# Mutating an antibody Fv against an actinomycete acyl carrier protein

The starting design was an antibody Fv modelled against an acidic, loop-rich patch of an acyl carrier protein from Actinomycetes. All structures and binding effects described here were computed, not measured.

Target: MSSPPAEERVDRILAIARRILAEPGITADDELTEHGGTSLSIVRIVAETSRTLHLDINPRDLDGTVTVRNLARVATAAA

Starting design: VH: QVQLQESGPGLVAPSQSLSITCTVSGFSLTKAKVNWVRQPPGKGLEWLGMIYSSGIENYNSALKSRLSISKDNSKSQVFLKMNSLHTDDTARYYCARAVRSLLLYWGQGTTVTVSS VL: DIVLTQSPASLSASVGETVTITCRASGNIKNLVAWYQQKQGKSPQLLVYYASRLADGVPSRFSGSGSGTQYSLKINSLQPDDFGSYYCQHIGEISTFGGGTKLEIK

Modelled complex:
Amino acid sequence: MSSPPAEERVDRILAIARRILAEPGITADDELTEHGGTSLSIVRIVAETSRTLHLDINPRDLDGTVTVRNLARVATAAA
Amino acid sequence: QVQLQESGPGLVAPSQSLSITCTVSGFSLTKAKVNWVRQPPGKGLEWLGMIYSSGIENYNSALKSRLSISKDNSKSQVFLKMNSLHTDDTARYYCARAVRSLLLYWGQGTTVTVSS
Amino acid sequence: DIVLTQSPASLSASVGETVTITCRASGNIKNLVAWYQQKQGKSPQLLVYYASRLADGVPSRFSGSGSGTQYSLKINSLQPDDFGSYYCQHIGEISTFGGGTKLEIK
């Protein structure tokens, strides 16, 4: 039930992104908007990350490049 | 239309460095990733490495110590550098645009011969 | 890094035959496999990805299959235009190609 440690977050969020986008070939450094990511699908990835991993991602913390690595980097454990 | 074109030195001496430029058009390097692949004469394809739109690089582990990939987004150019050349580095060198790591668009390739 | 072993290294077949090329991975690659065709003097072209999905414009006589460590490309009703070399690729952050299969028409 607790948030994963920082070193596991990339892999865990990557699994969510691959499933939601139905694109198993996406890597942590791919720009998601170039690989089937829409605003809606990115919101779904953030929401699923919150529900299953207890990690909050504030979209304002992203500087325009949407990758799984960046999502993991800006993620914070939910209170 | 998406195009990639490689330009290299043709002939290079052993122990020297190789520099190849991939000039792209029809897409932006700020939104795409580019791979380098080589093919020795009469032999198979060998993946060399790639550069993400963000500038992050990944390399073939066996060649990593001799390779560097870089780019200039404003010039639409990707660069491959390989140090310490050996005659076994003789090959046709390709750049290719990857989508989801699928190499969908390839340049025509440029032949580099390493010989004294 | 994943090592891909293709077999056979070469084969000859007649027009109209069905051929199968295999790609064995050194570890489970979870269907992250692409297949490319390279005709003499040309750049490679994508045929199949994610093990079984056909790329746009590729005839349905090409098909891919497999799972885990064992993958195959099948060409039904071989045509003269199909001769050339075929490569499997592991799709990943570090990519690898199989050694290739040269298909020659008898």
């Amino acid at each position: 039930m607790s948030s994963p440690p920082a070193e596991e977050r990339v892999d865990r969020i990557l699994a969510i992104a691959r499933r939601i986008l139905a694109e198993p070939g996406i890597t942590a450094d791919d720009e998601l908007t170039e690989h089937g990511g829409t605003s809606l699908s990115i919101v779904r990835i953030v929401a699923e990350t919150s529900r299953t991993l207890h990690l909050d991602i504030n979209p304002r913390d992203l500087d325009g490049t949407v990758t799984v690595r960046n999502l993991a980097r800006v993620a914070t454990a939910a209170a | 239309q998406v195009q990639l074109q490689e330009s290299g030195p043709g002939l290079v001496a052993p122990s020297q460095s190789l520099s190849i430029t991939c000039t792209v058009s029809g897409f932006s390097l700020t939104k795409a990733k580019v791979n380098w692949v080589r093919q020795p004469p009469g032999k198979g394809l060998e993946w060399l490495g790639m550069i993400y739109s963000s500038g992050i690089e990944n390399y073939n582990s066996a060649l990593k110590s001799r390779l560097s990939i870089s780019k200039d987004n404003s010039k639409s150019q990707v660069f491959l550098k390989m140090n310490s050349l050996h005659t076994d580095d003789t090959a046709r060198y390709y750049c290719a645009r990857a989508v989801r790591s699928l190499l969908l668009y390839w340049g025509q390739g440029t032949t580099v011969t390493v010989s004294s | 890094d994943i090592v891909l072993t293709q077999s056979p290294a070469s084969l000859s077949a007649s027009v109209g035959e069905t051929v199968t090329i295999t790609c064995r991975a050194s570890g489970n690659i979870k269907n992250l496999v692409a297949w490319y065709q390279q005709k003499q003097g040309k750049s490679p072209q994508l045929l199949v990805y994610y093990a079984s999905r056909l790329a746009d414009g590729v005839p349905s006589r090409f098909s891919g299959s497999g799972s885990g460590t064992q993958y195959s490309l099948k060409i039904n009703s071989l045509q003269p235009d199909d001769f050339g070399s075929y490569y499997c690729q592991h799709i990943g952050e570090i990519s690898t190609f199989g050694g290739g299969t040269k298909l020659e028409i008898k």

H: and L: mark the binder's heavy and light chains, and unprefixed residues are the target's. Numbering is sequential along each chain, not by an antibody scheme.

In the heavy chain, H:Lys31 lay against Glu34 and H:Lys33 formed a salt bridge with Asp30. H:Tyr52 hydrogen-bonded to Thr27 and rested on Asp29 and Asp30, while H:Ile56 leaned on Asp29. H:Arg100 paired with Glu23 and made a backbone hydrogen bond with His35. In the light chain, L:Tyr50 covered Glu23 through Gly25, L:Leu32 met Pro24, and L:Glu93 touched Thr27.

Each trial was compared with its parent, the best design up to that point.

## Trial 1: H:Val99 to Asn, L:Arg53 to Asn

These mutations likely disfavored complex formation strongly. H:Val99 in CDR-H3 had only grazed His35, and L:Arg53 in CDR-L2 had grazed Ala22. The variant had no reliable pose, a larger effect than such faint contacts explain.

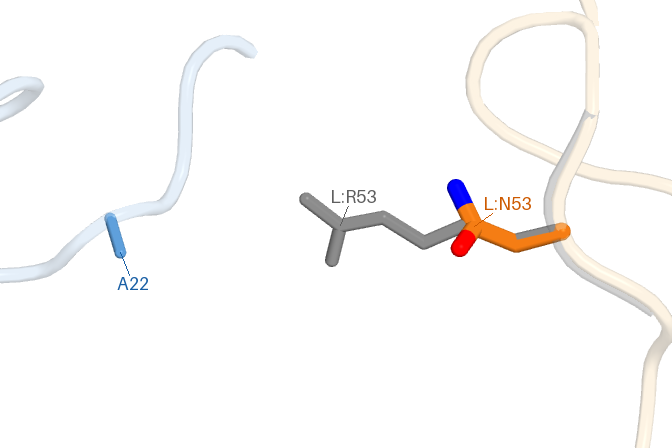
L:Arg53 to Asn near Ala22, overlaid on the parent's pose, with the old side chain gray, the new one orange and target residues blue. Dashes in these pictures mark polar contacts in a single prediction; the discussion ignores those that don't recur across predictions.

## Trial 2: H:Ile56 to Thr, H:Val99 to Ile

Next to the parent, this variant was predicted to bind far worse. Threonine shortened the CDR-H2 side chain resting on Asp29, while isoleucine added bulk near His35. No dependable placement emerged to show which mattered.

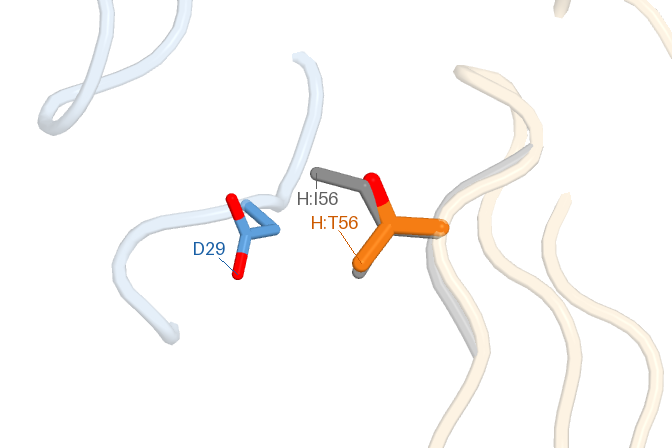
H:Ile56 to Thr near Asp29, overlaid on the parent's pose.

## Trial 3: H:Ala32 to Pro, H:Glu57 to Thr

The computed call on binding was favorable, and this variant became the parent. Neither original residue had steadily touched the target. H:Pro32 now brushed Glu34, while H:Thr57 stayed clear. H:Lys33 settled against Asp30, and H:Arg100 lost its backbone hydrogen bond with His35. Proline may have stiffened CDR-H1, and dropping a negative charge may have suited the acidic patch.

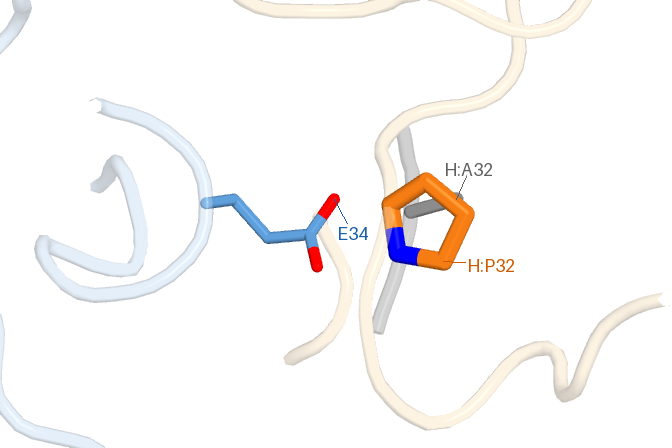
H:Ala32 to Pro beside Glu34.

## Trial 4: H:Lys31 to Tyr, L:Arg53 to Ser

For this binder, the pair was expected to hinder binding severely. H:Lys31 had lain against Glu34, with L:Arg53 skimming Ala22 and Pro24. The variant could not be placed with confidence, plausibly because losing both positive charges weakened attraction to the target.

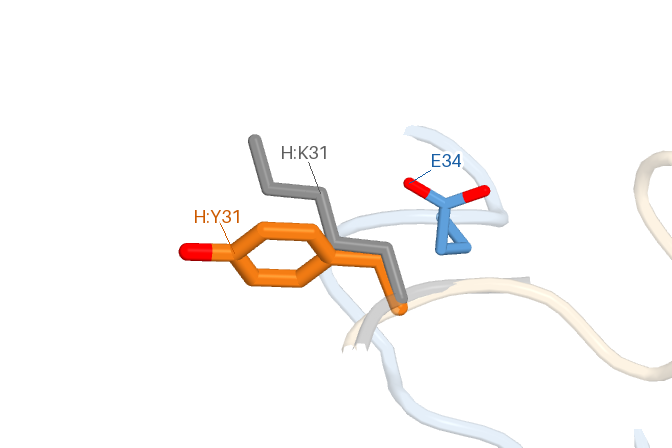
H:Lys31 to Tyr near Glu34, overlaid on the parent's pose.

## Trial 5: H:Pro32 to Tyr, H:Tyr52 to Ala

Together these likely disfavored complex formation by a wide margin, and the pose became uncertain. Alanine could supply neither the hydroxyl that bonded to Thr27 nor the ring covering Asp29 and Asp30. The bulky replacement for H:Pro32, near Glu34, may also have disturbed CDR-H1.

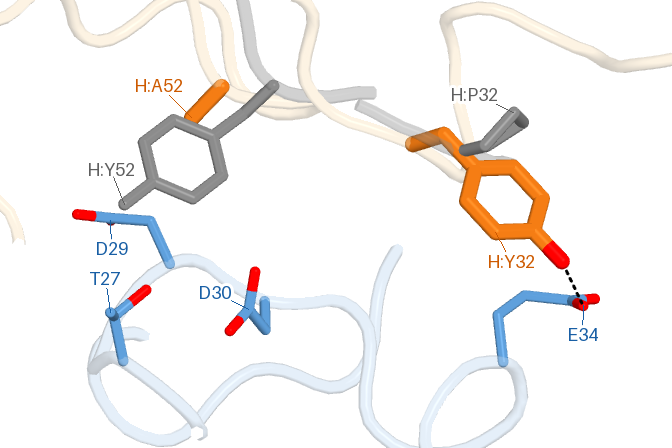
H:Tyr52 to Ala and H:Pro32 to Tyr, with Thr27, Asp29, Asp30 and Glu34.

## Trial 6: H:Ser101 to Glu, L:Arg53 to Leu

Modelled binding was much worse than the parent's, with no trustworthy pose. H:Ser101 in CDR-H3 had sat lightly against Gly25, Asp30 and His35. Glutamate there could have crowded the site and repelled Asp30, while leucine removed a positive charge near Ala22 and Pro24.

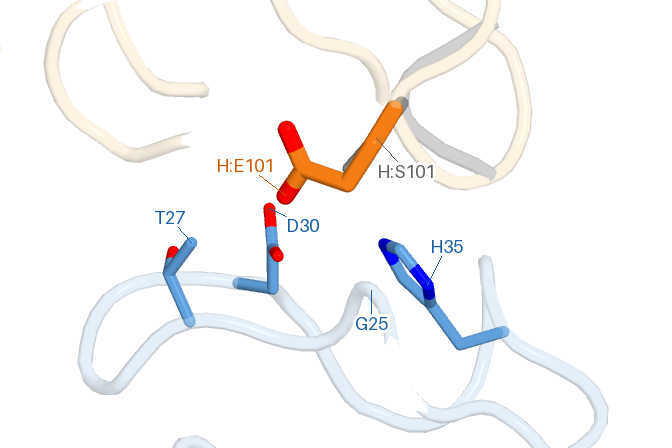
H:Ser101 to Glu, overlaid on the parent's pose, with Gly25, Thr27, Asp30 and His35.

## Trial 7: H:Tyr52 to Arg, H:Ser53 to Arg, L:Glu93 to Trp

The predicted effect on binding was highly unfavorable. The mutations removed the tyrosine bonded to Thr27 and put large side chains near Glu31 and Thr27. No convincing pose resulted, suggesting that added positive charge could not substitute for fit.

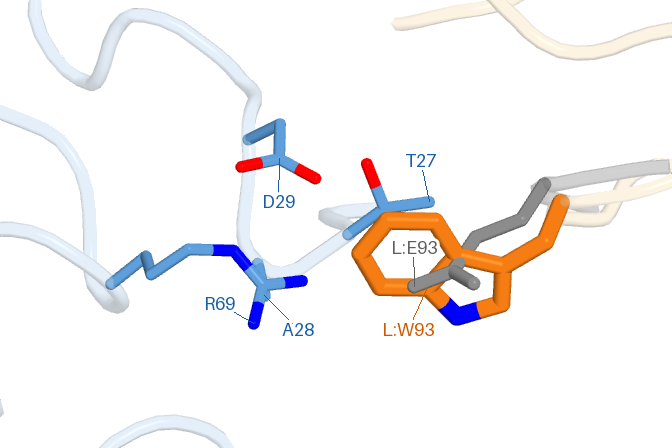
L:Glu93 to Trp, overlaid on the parent's pose, with Thr27, Ala28, Asp29 and Arg69.

## Trial 8: H:Ile56 to Lys, H:Leu102 to Ala

These mutations were predicted to help binding and were carried forward. Lysine kept isoleucine's packing on Asp29 and added a salt bridge, despite approaching the like-charged Arg69. H:Lys31 also gained a salt bridge with Glu31, whereas H:Tyr52 lost its packing on Asp30 and L:Tyr50 its hydrogen bond to the Gly25 backbone. The new charge pairs plausibly drove the gain, although H:Leu102 to Ala, away from the target, may have contributed indirectly.

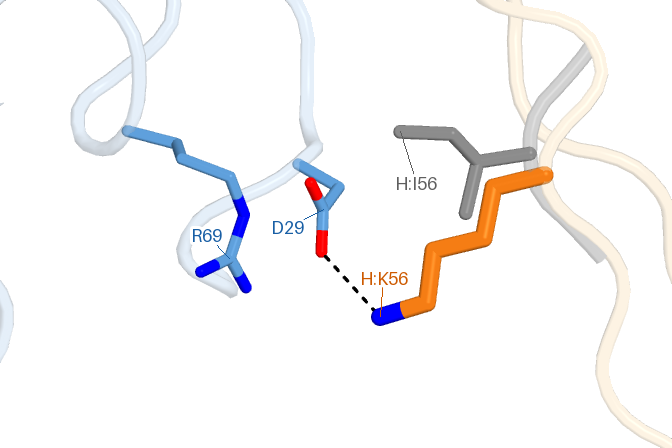
H:Ile56 to Lys, with Asp29 and Arg69.

## Trial 9: H:Tyr52 to Phe, H:Arg100 to Tyr

This pair likely disfavored complex formation heavily. H:Phe52 still rested on Asp29 but lacked the hydroxyl for Thr27. H:Tyr100 lay against Glu23 and His35 without arginine's salt bridge to Glu23, and L:Tyr50 lost a hydrogen bond to His35. Packing apparently could not replace these polar contacts.

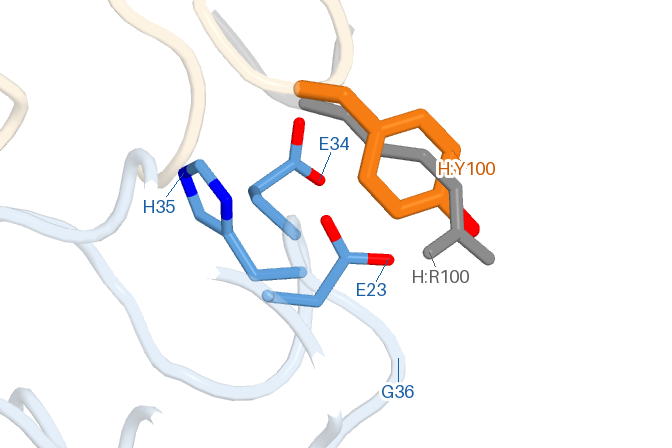
H:Arg100 to Tyr, with Glu23, Glu34, His35 and Gly36.

## Trial 10: H:Arg97 to Met, H:Arg100 to Trp

Beside the parent, this variant was expected to bind far worse. These CDR-H3 arginines had formed salt bridges with Glu34 and Glu23, respectively. Their hydrophobic replacements could not balance either carboxylate, which may explain why no firm pose was found.

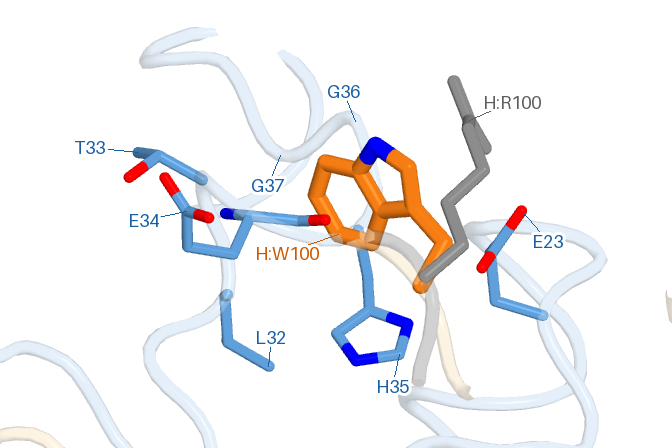
H:Arg100 to Trp, overlaid on the parent's pose, with Glu23 and Leu32 through Gly37.

## Trial 11: H:Tyr52 to Arg, H:Lys56 to Thr

The computed verdict on binding was strongly unfavorable. H:Arg52 stayed against Asp29 and gained a salt bridge with Asp30, but gave up the Thr27 hydrogen bond. H:Thr56 no longer held Asp29, and L:Tyr50 lost its bond to His35. The new salt bridge apparently fell short of repaying those losses.

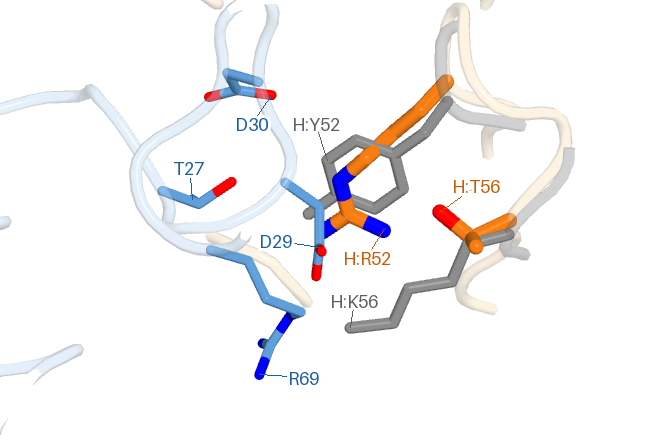
H:Tyr52 to Arg and H:Lys56 to Thr, with Thr27, Asp29, Asp30 and Arg69.

## Trial 12: H:Ser53 to Tyr, H:Ser101 to Thr

These mutations were predicted to hinder binding greatly, leaving the pose unresolved. H:Ser53 had skimmed Asp29 and Glu31, and H:Ser101 had hydrogen-bonded to the Gly25 backbone. Either site may have lacked room for a larger residue.

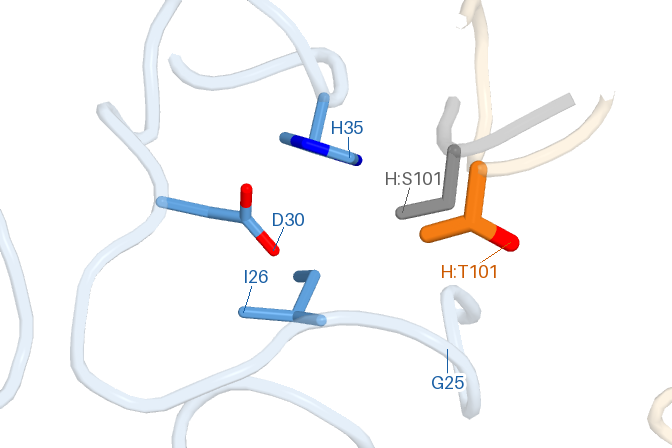
H:Ser101 to Thr, with Gly25, Ile26, Asp30 and His35.

## Trial 13: H:Ser101 to Thr, L:Leu32 to Gln

The combination likely disfavored complex formation sharply. H:Thr101 leaned on His35 instead of bonding to Gly25. In CDR-L1, glutamine only grazed Pro24 and Gly25, where leucine had packed against the proline. H:Tyr52 lost its bond to Thr27 and L:Tyr50 released Glu23, suggesting a disturbance across the interface.

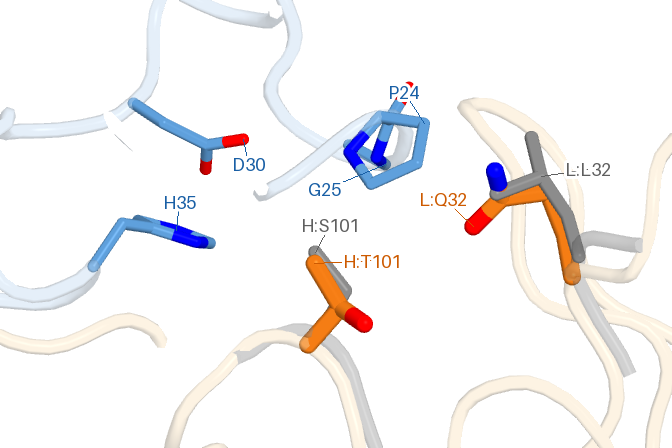
H:Ser101 to Thr and L:Leu32 to Gln, with Pro24, Gly25, Asp30 and His35.

## Trial 14: H:Thr30 to Asp, L:Leu32 to Phe

Relative to the parent, predicted binding was much worse, and no credible pose formed. H:Thr30 had made no steady contact, but aspartate added negative charge against an acidic target. Phenylalanine may have been too bulky for leucine's place on Pro24.

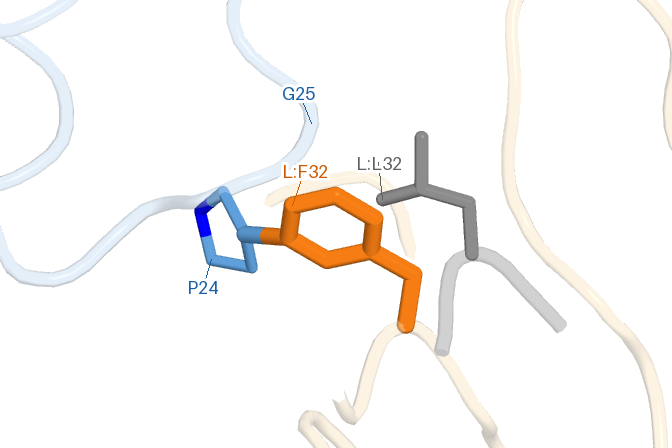
L:Leu32 to Phe, with Pro24 and Gly25.

## Trial 15: H:Lys56 to Asn, L:Leu32 to Gly, L:Tyr50 to Asn

The modelled effect on binding was very unfavorable. H:Asn56 traded the Asp29 salt bridge for a hydrogen bond, and L:Gly32 scarcely reached Pro24. L:Asn50 kept the Glu23 hydrogen bond and Pro24 contact, but lost the His35 bond and the packing on Glu23 and Gly25. H:Tyr52 regained Asp30, yet the smaller side chains probably left the loop poorly covered.

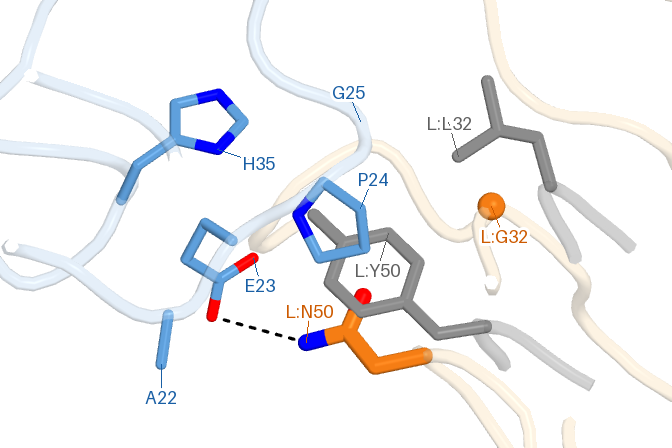
L:Tyr50 to Asn and L:Leu32 to Gly, with Ala22 through Gly25 and His35.

## Trial 16: H:Leu103 to Pro, L:Leu32 to Val, L:Ser52 to Asn

This set was expected to help binding and became the parent. L:Val32 kept the packing on Pro24 and extended it to Gly25, while H:Tyr52 returned to Asp30. Compact valine may have fitted the loop more closely. The other mutated sites had no steady target contact before or after, though proline could have shaped CDR-H3.

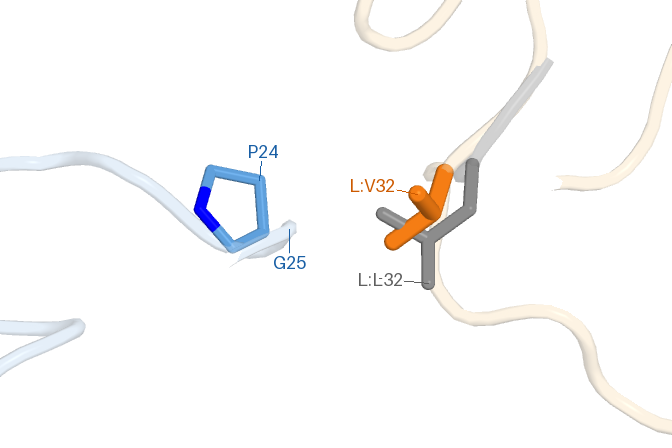
L:Leu32 to Val, with Pro24 and Gly25.

## Trial 17: H:Lys56 to Tyr, L:Arg53 to Lys, L:Glu93 to Thr

These mutations likely disfavored complex formation markedly, with no reliable pose. Tyrosine could not keep the Asp29 salt bridge. In this parent, L:Arg53 bonded to the Ala22 backbone and paired with Glu23, a double role that lysine may have filled poorly. Threonine removed a negative charge near Asp29 but also altered the contact with Thr27.

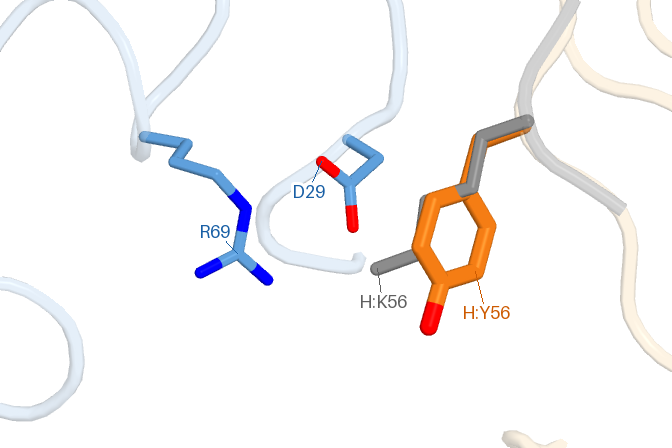
H:Lys56 to Tyr, overlaid on the parent's pose, with Asp29 and Arg69.

## The resulting design

The best design came from trial 16. It had a confidently modelled interface and was predicted to bind far better than the start. It carried H:Ala32 to Pro, H:Ile56 to Lys, H:Glu57 to Thr, H:Leu102 to Ala, H:Leu103 to Pro, L:Leu32 to Val and L:Ser52 to Asn.

Final design: VH: QVQLQESGPGLVAPSQSLSITCTVSGFSLTKPKVNWVRQPPGKGLEWLGMIYSSGKTNYNSALKSRLSISKDNSKSQVFLKMNSLHTDDTARYYCARAVRSAPLYWGQGTTVTVSS VL: DIVLTQSPASLSASVGETVTITCRASGNIKNVVAWYQQKQGKSPQLLVYYANRLADGVPSRFSGSGSGTQYSLKINSLQPDDFGSYYCQHIGEISTFGGGTKLEIK

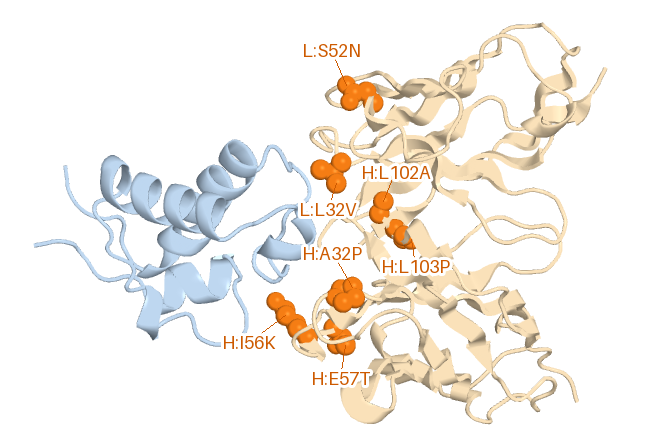
The final complex, with the target pale blue, the binder pale orange and side chains that differ from the start as orange spheres.

## What the predictions favored

Mutations always came in groups, so preferences at single positions remained inferences.

The predictions favored long, positive side chains matched to the target's carboxylates: H:Lys31 for Glu31, H:Lys33 for Asp30, H:Lys56 for Asp29, H:Arg97 for Glu34, and H:Arg100 and L:Arg53 for Glu23. They also favored tyrosines that both packed and hydrogen-bonded, with H:Tyr52 at Thr27, Asp29 and Asp30, and L:Tyr50 at Glu23 through Gly25 and His35. The Pro24–Gly25 stretch appeared to suit a compact hydrophobe such as L:Val32, with the small H:Ser101 bonding to the Gly25 backbone.

The changes to avoid, on these predictions, were neutralizing the paired positive charges, adding acidic residues near the patch, enlarging H:Ser53 or H:Ser101, and replacing H:Tyr52 or L:Tyr50, even where the replacement offered a new salt bridge.